The target is an RNA ligase domain-containing protein from a marine sediment metagenome, possibly a single domain of it: MTERPIIFSTPMVKAVLDESKTMTRRIVRFPKWGTYQSVESDWDITAKRDTLQLTAKDGIVFEVPSGKLSSAMQDKILRCPYGQVGGRLWVRETWRILDNTMLLDDMVRVEYKADGQIIKRRYGDIAWNEMGIRLPAIQTAMETGKWMPSIHLPHILSRIDRVITEVRGERVQDISEEDCYKEGLGISVGMMLVEPHWLTRDVLRRKFKDLWDSLNAKRGYGWSVNPWVFPIEFKMVTK

The starting design is an 80-residue minibinder: MYEEFSESMKKIQEFDKKADEDEEKVTDQDLFDAEDAMDDIEMMLEAVDEEELIKLLELASSRGDEPIAALIMEYYKKKA

Backbone model:
């Protein structure tokens, strides 16, 4: 059983918490480092209009149809950094420490920006589980009381867990109307009254396109580039 | 390999500096770039064996790159 972190911005966390967001798309990045590359070096990967081409060292080319990757291909070539179906995701979100003076019970109060929830954790447990770059962030959080960036949220302070129910590869422009809803882009009743109802699919795709470009265009992965992505579907952990 | 570690760490440090100045100015692009940098570090650390990890630690120590050395040491302890 794997547990992998995933970062959501505050608006995305709000949508995950109210369960309107059950899917996210993350860019497929092809590895290029020598050591990582040598582990994965049996294949060269190129993306074309409707296919992902995988080229072996001997020049044999395989084409994977748009929107589909076998799990064997994912395991060897396009490894999803967030895991596979059945894997656990824990969410990193914007956080702060409200009480940095060590109370009589040695508890630390943590507030999350998305909804203001406050959770208590024993400081000793936090310090025991965190070393390296995250420990300085914890110390800064305790000293300043400032909002801390999500990337440094320790696992022990994460309050949102999800189970991966689907992972696949597809081009970003292949997003379906259903997936637009799962991305947490639901259309309000007011928006439906302003937009013609026969254009609901176009409205959802246009909204997703705008969101996508706001996140990724300056990173070189704009909608018009039509990059490969991992759509990752997830659900609440059932107890 | 070490130069890629250093570049990824710089991206995280630049992100942290921006967030320390004003968390409200941190964009979602900044978050995704920082996440990519962290993922790159983890992938590189998972790809190396113990001998290479020790070599990376020695190189980081010799250059005085304390954040990188601390990260490598933490990962090495988890493998042991």

The site combines nonpolar target residues, including I7, W147, P149, I151 and L215, with positively charged ones such as R26, R29, K113 and R219. The binder meets it mainly through helices 1 and 2 and the loop between them, with helix 4 near the target's M131. All structures and outcomes here are model predictions, and experiments might show something different. Each mutant is compared with the parent sequence, meaning the best design so far.

## Mutant 1: E74M

Q: A quick check on E74M: is the prediction a gain, a loss or a wash?

A: A wash. In helix 4, the binder's E74 rests against the target's M131, while methionine lies against neighbouring G132. Trading one contact for another seems to offer little, and the parent sequence stays.

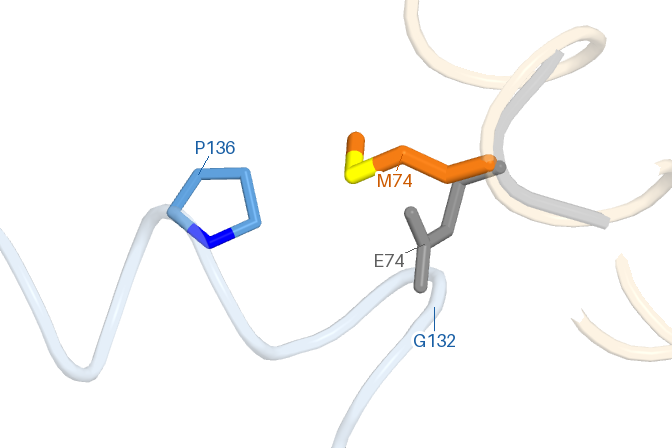
E74M near target G132 and P136, with the old binder overlaid on the new pose: old side chain gray, new one orange, target residues blue. These views use one predicted model apiece and draw its polar contacts as dashes; the discussion ignores those that don't recur across predictions.

## Mutant 2: D33N

Q: Is D33N expected to increase the binder's affinity for the target?

A: No, little change is expected. Aspartate at this helix 2 position forms a salt bridge with the target's R219. Neutral asparagine hydrogen-bonds to the same arginine, which may make up for the lost charge.

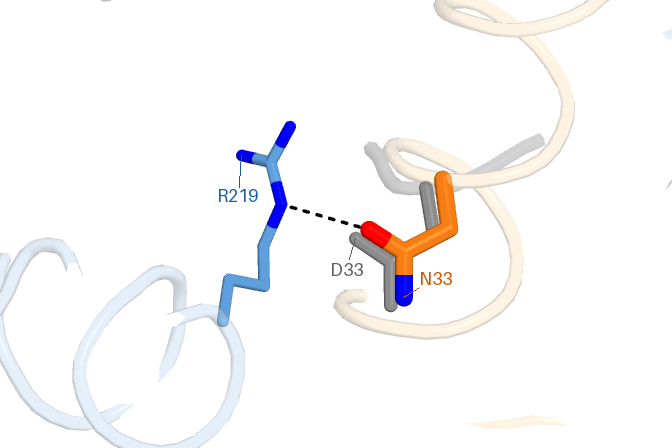
D33N beside target R219.

## Mutant 3: E4D

Q: Hypothetically, would E4D make the modelled binding worse or better?

A: Neither. The binder's E4, in helix 1, leans on the target's W33. The shorter aspartate makes no lasting contact, while binder M9 picks up target I133. Either the lost contact matters little or the new one offsets it.

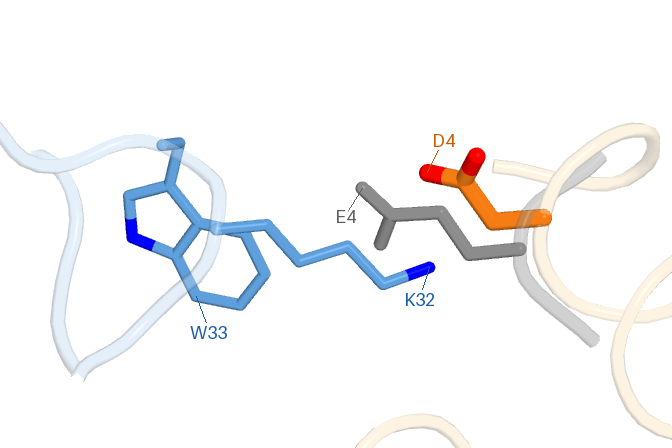
E4D with target K32 and W33.

## Mutant 4: E4Y

Q: Claim: E4Y is predicted to bind better than the parent sequence. Agree or disagree?

A: Disagree; it is about equal. Tyrosine keeps the contact with target W33, lies against target K32 and hydrogen-bonds to that lysine's backbone. These additions bring no clear benefit, suggesting that position 4 contributes little.

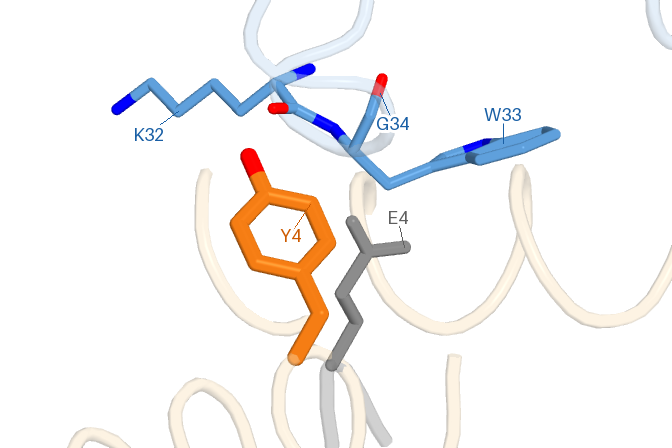
E4Y with target K32, W33 and G34.

## Mutant 5: D36E

Q: Good or bad for predicted binding: D36E?

A: Neither. The binder's D36, in helix 2, forms salt bridges with target R29 and R219. The longer glutamate preserves both, though a backbone hydrogen bond with R29 disappears. Either acid appears to suit these flexible arginines.

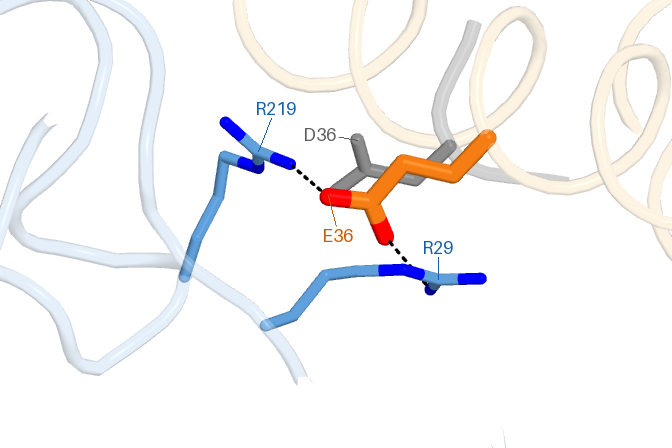
D36E with target R29 and R219.

## Mutant 6: M38L

Q: Does M38L come out in the model as a gain, a loss or a wash?

A: A wash. This helix 2 side chain switches nonpolar partners, from target I133 to I151. Elsewhere, binder D20 gains a salt bridge with target K146, while binder E4 and M44 lose touch with target W33. The changes may roughly cancel.

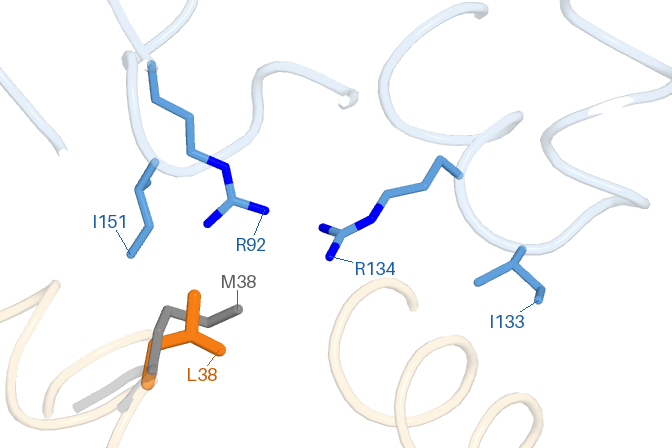
M38L among target R92, I133, R134 and I151.

## Mutant 7: F32L

Q: Should F32L be expected to raise affinity?

A: No, it is expected to stay about level. Like phenylalanine, leucine at this helix 2 position nestles against target L215 and R219, and it also meets R26. The pose shifts: binder E46 and E74 form salt bridges with target R79 and R134, and binder M73 replaces M38 against target I133. A smaller hydrophobic residue seems tolerable, given some rearrangement.

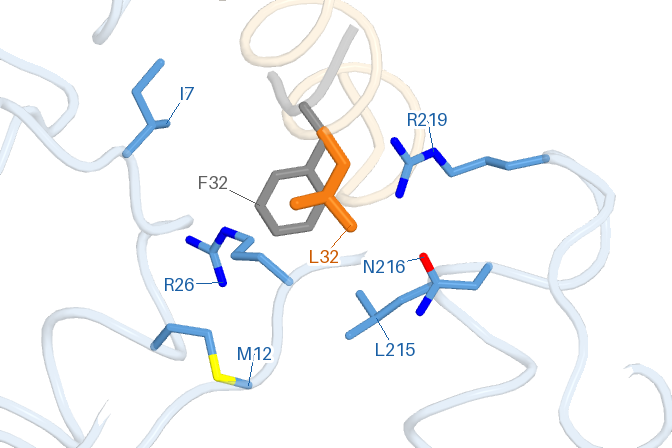
F32L among target I7, M12, R26, L215, N216 and R219.

## Mutant 8: L31F

Q: Would L31F leave predicted binding better or worse?

A: Worse. The binder's L31, in helix 2, only grazes target I7, S9 and S150. With phenylalanine, the model finds no reliable binding arrangement. The rigid ring may be too bulky here, but there are no trustworthy new contacts to confirm that.

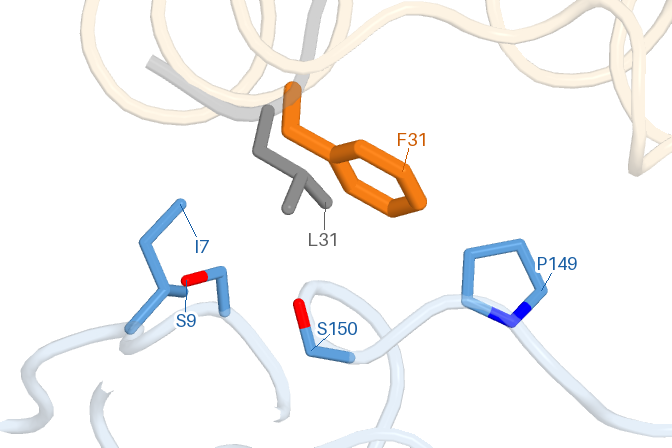
L31F near target I7, S9, P149 and S150.

## Mutant 9: A34P

Q: Claim: the A34P mutant outperforms the parent sequence in modelled binding. Agree or disagree?

A: Disagree; it is predicted to bind far worse. The binder's A34 just brushes target I151, and the mutant cannot be placed with confidence. Proline lacks the backbone NH needed for helical hydrogen bonding, so it probably distorts helix 2, which supplies much of the interface.

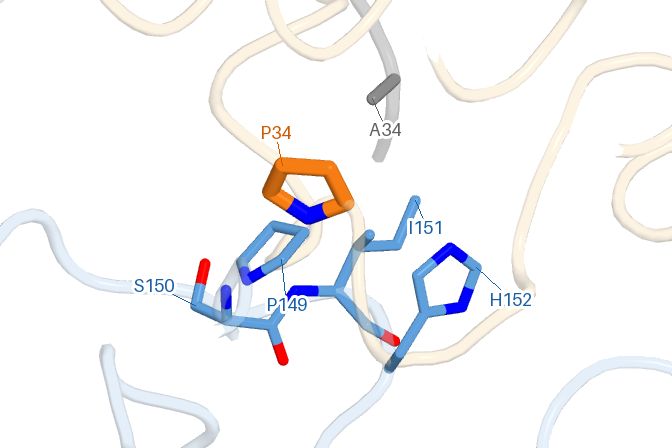
A34P overlaid on the earlier design's pose, near target P149, S150, I151 and H152.

## Mutant 10: F32W

Q: Is F32W good or bad for computed binding?

A: Bad. Tryptophan keeps phenylalanine's contacts with target L215 and R219 and extends to I7, M12 and R26, but binder D33 no longer sits snugly against R219. Since leucine is tolerated here, the larger ring may be crowding its neighbours. Touching more residues need not mean fitting better.

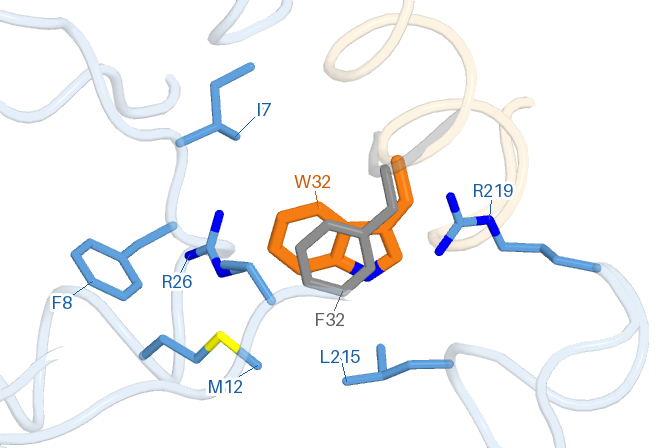
F32W among target I7, F8, M12, R26, L215 and R219.

## Mutant 11: E23I

Q: What is the prediction for E23I: gain, loss or wash?

A: A gain. In the loop after helix 1, the binder's E23 forms a salt bridge with target K113 and touches W147. Isoleucine gives up the salt bridge and settles against target W147, M148 and P149. Covering this nonpolar patch is probably worth more than the charge pair, especially with binder E24 available to K113. This mutant becomes the parent sequence.

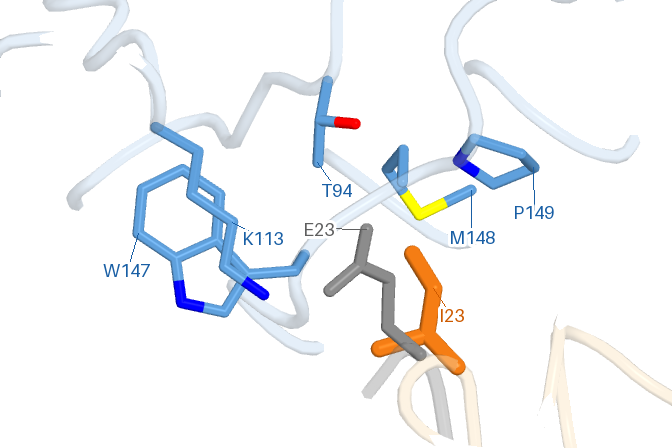
E23I with target T94, K113, W147, M148 and P149.

## Mutant 12: E4R

Q: Is an increase in affinity expected from E4R?

A: No, essentially no change is expected. Glutamate's contact with target W33 gives way to a positive charge near target K32, and binder A47 loses its contact with target Y36. Tolerance of even this like-charge pairing again suggests that position 4 is peripheral.

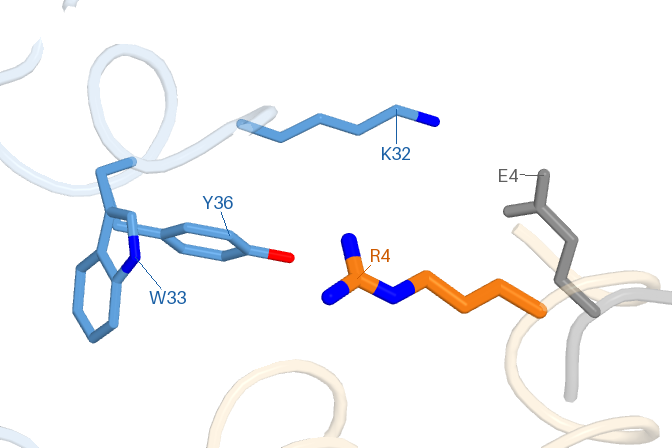
E4R with target K32, W33 and Y36.

## Mutant 13: L71V

Q: In the model, would L71V make the binder worse or better?

A: Neither. In the parent sequence, L71 of helix 4 touches target I133, whereas the shorter valine has no steady partner. Binder E42 meanwhile gains a salt bridge with the target's R4. The leucine contact seems dispensable or easily offset.

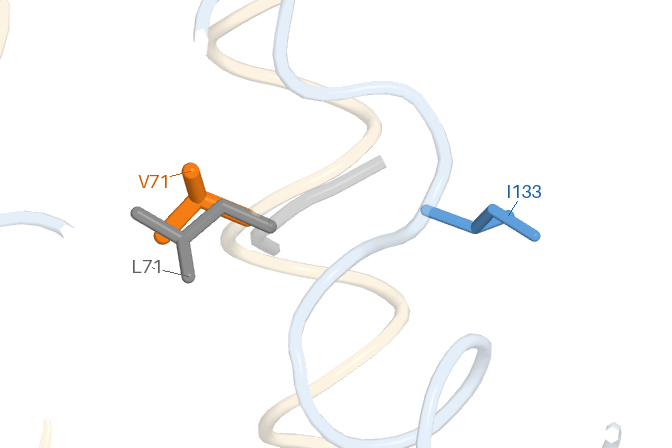
L71V near target I133.

## Mutant 14: E66D

Q: Claim: E66D improves predicted binding over the parent sequence. Agree or disagree?

A: Agree; it is predicted to bind far better. The binder's E66, in helix 4, has no consistent target contact, but aspartate sits against target P136. Binder A70 also meets P136, and binder M73 and Q29 gain packing with target I133 and S214, respectively. Binder I23 and A47 lose target M148 and Y36. The shorter side chain may let helix 4 seat more closely, though the contacts do not fully explain so large an effect. E66D joins E23I in the parent sequence.

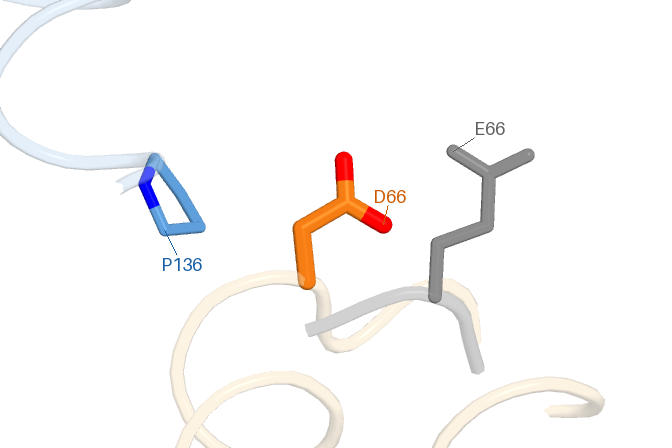
E66D beside target P136, with the old binder overlaid on the new pose.

## Mutant 15: I23P

Q: For predicted binding, is I23P good or bad?

A: Very bad. Isoleucine lies against target W147 and P149, while proline only skims these and K146. The pose shifts, and binder D16 loses its packing on target H152, while binder D20 and E24 lose their salt bridges with target K146 and K113. Binder E35 gains packing on target Y82, and binder D36 a backbone hydrogen bond with target R29, apparently too little to compensate. Proline probably bends the loop away from a patch that both glutamate and isoleucine can reach. The parent sequence keeps I23.

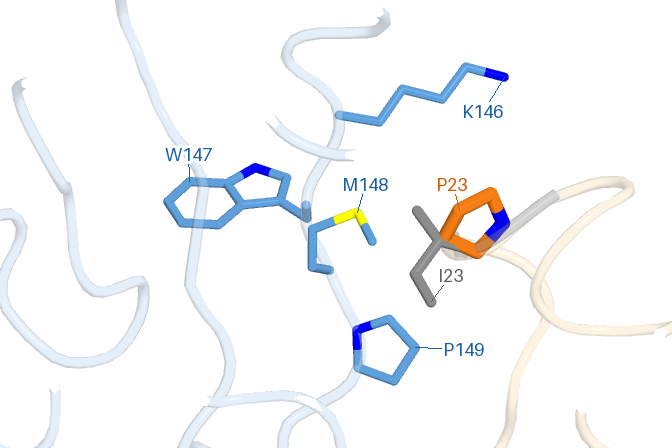
I23P near target K146, W147, M148 and P149, with the old binder overlaid on the new pose.

## What this target wants

The best design carries E23I and E66D, has a confidently modelled interface and is predicted to bind far better than the start: MYEEFSESMKKIQEFDKKADEDIEKVTDQDLFDAEDAMDDIEMMLEAVDEEELIKLLELASSRGDDPIAALIMEYYKKKA

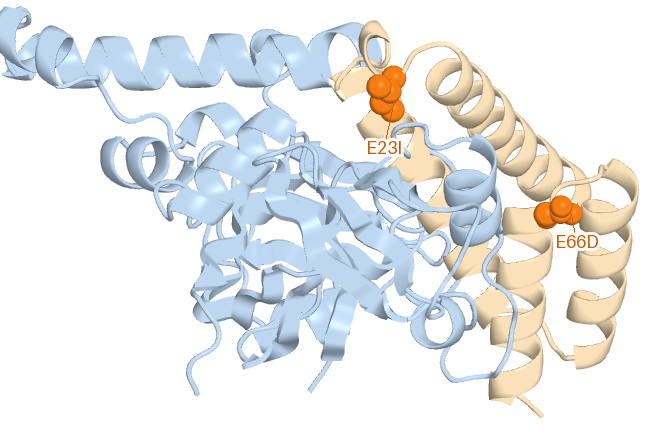
The whole final complex, with the target pale blue, the binder pale orange and side chains that differ from the start as orange spheres.

The predictions favor a binder with an intact helix 2 that combines nonpolar packing with acidic side chains. Binder L31 and F32 cover target I7, with F32 also reaching M12 and L215, while binder D33, E35, D36 and D40 pair with the target's R26, R29 and R219. Leucine serves about as well at 32, asparagine at 33 and glutamate at 36.

In helix 1, binder F15 and A19 cover target P149, and binder D16 and D20 engage target H152 and K146, although none of these is substituted here. In the loop, the predictions favor hydrophobic isoleucine at 23 against target W147 and P149, with acidic E24 beside it for target K113. In helix 4, they favor the short aspartate at 66 against target P136, with binder A70, M73, E74, K77 and K78 lying along the target's N129 to P136 stretch.

The substitutions tried at binder positions 4, 38, 71 and 74 make little predicted difference. What the predictions disfavor is extra bulk, as phenylalanine at 31 or tryptophan at 32, and above all proline at 23 or 34.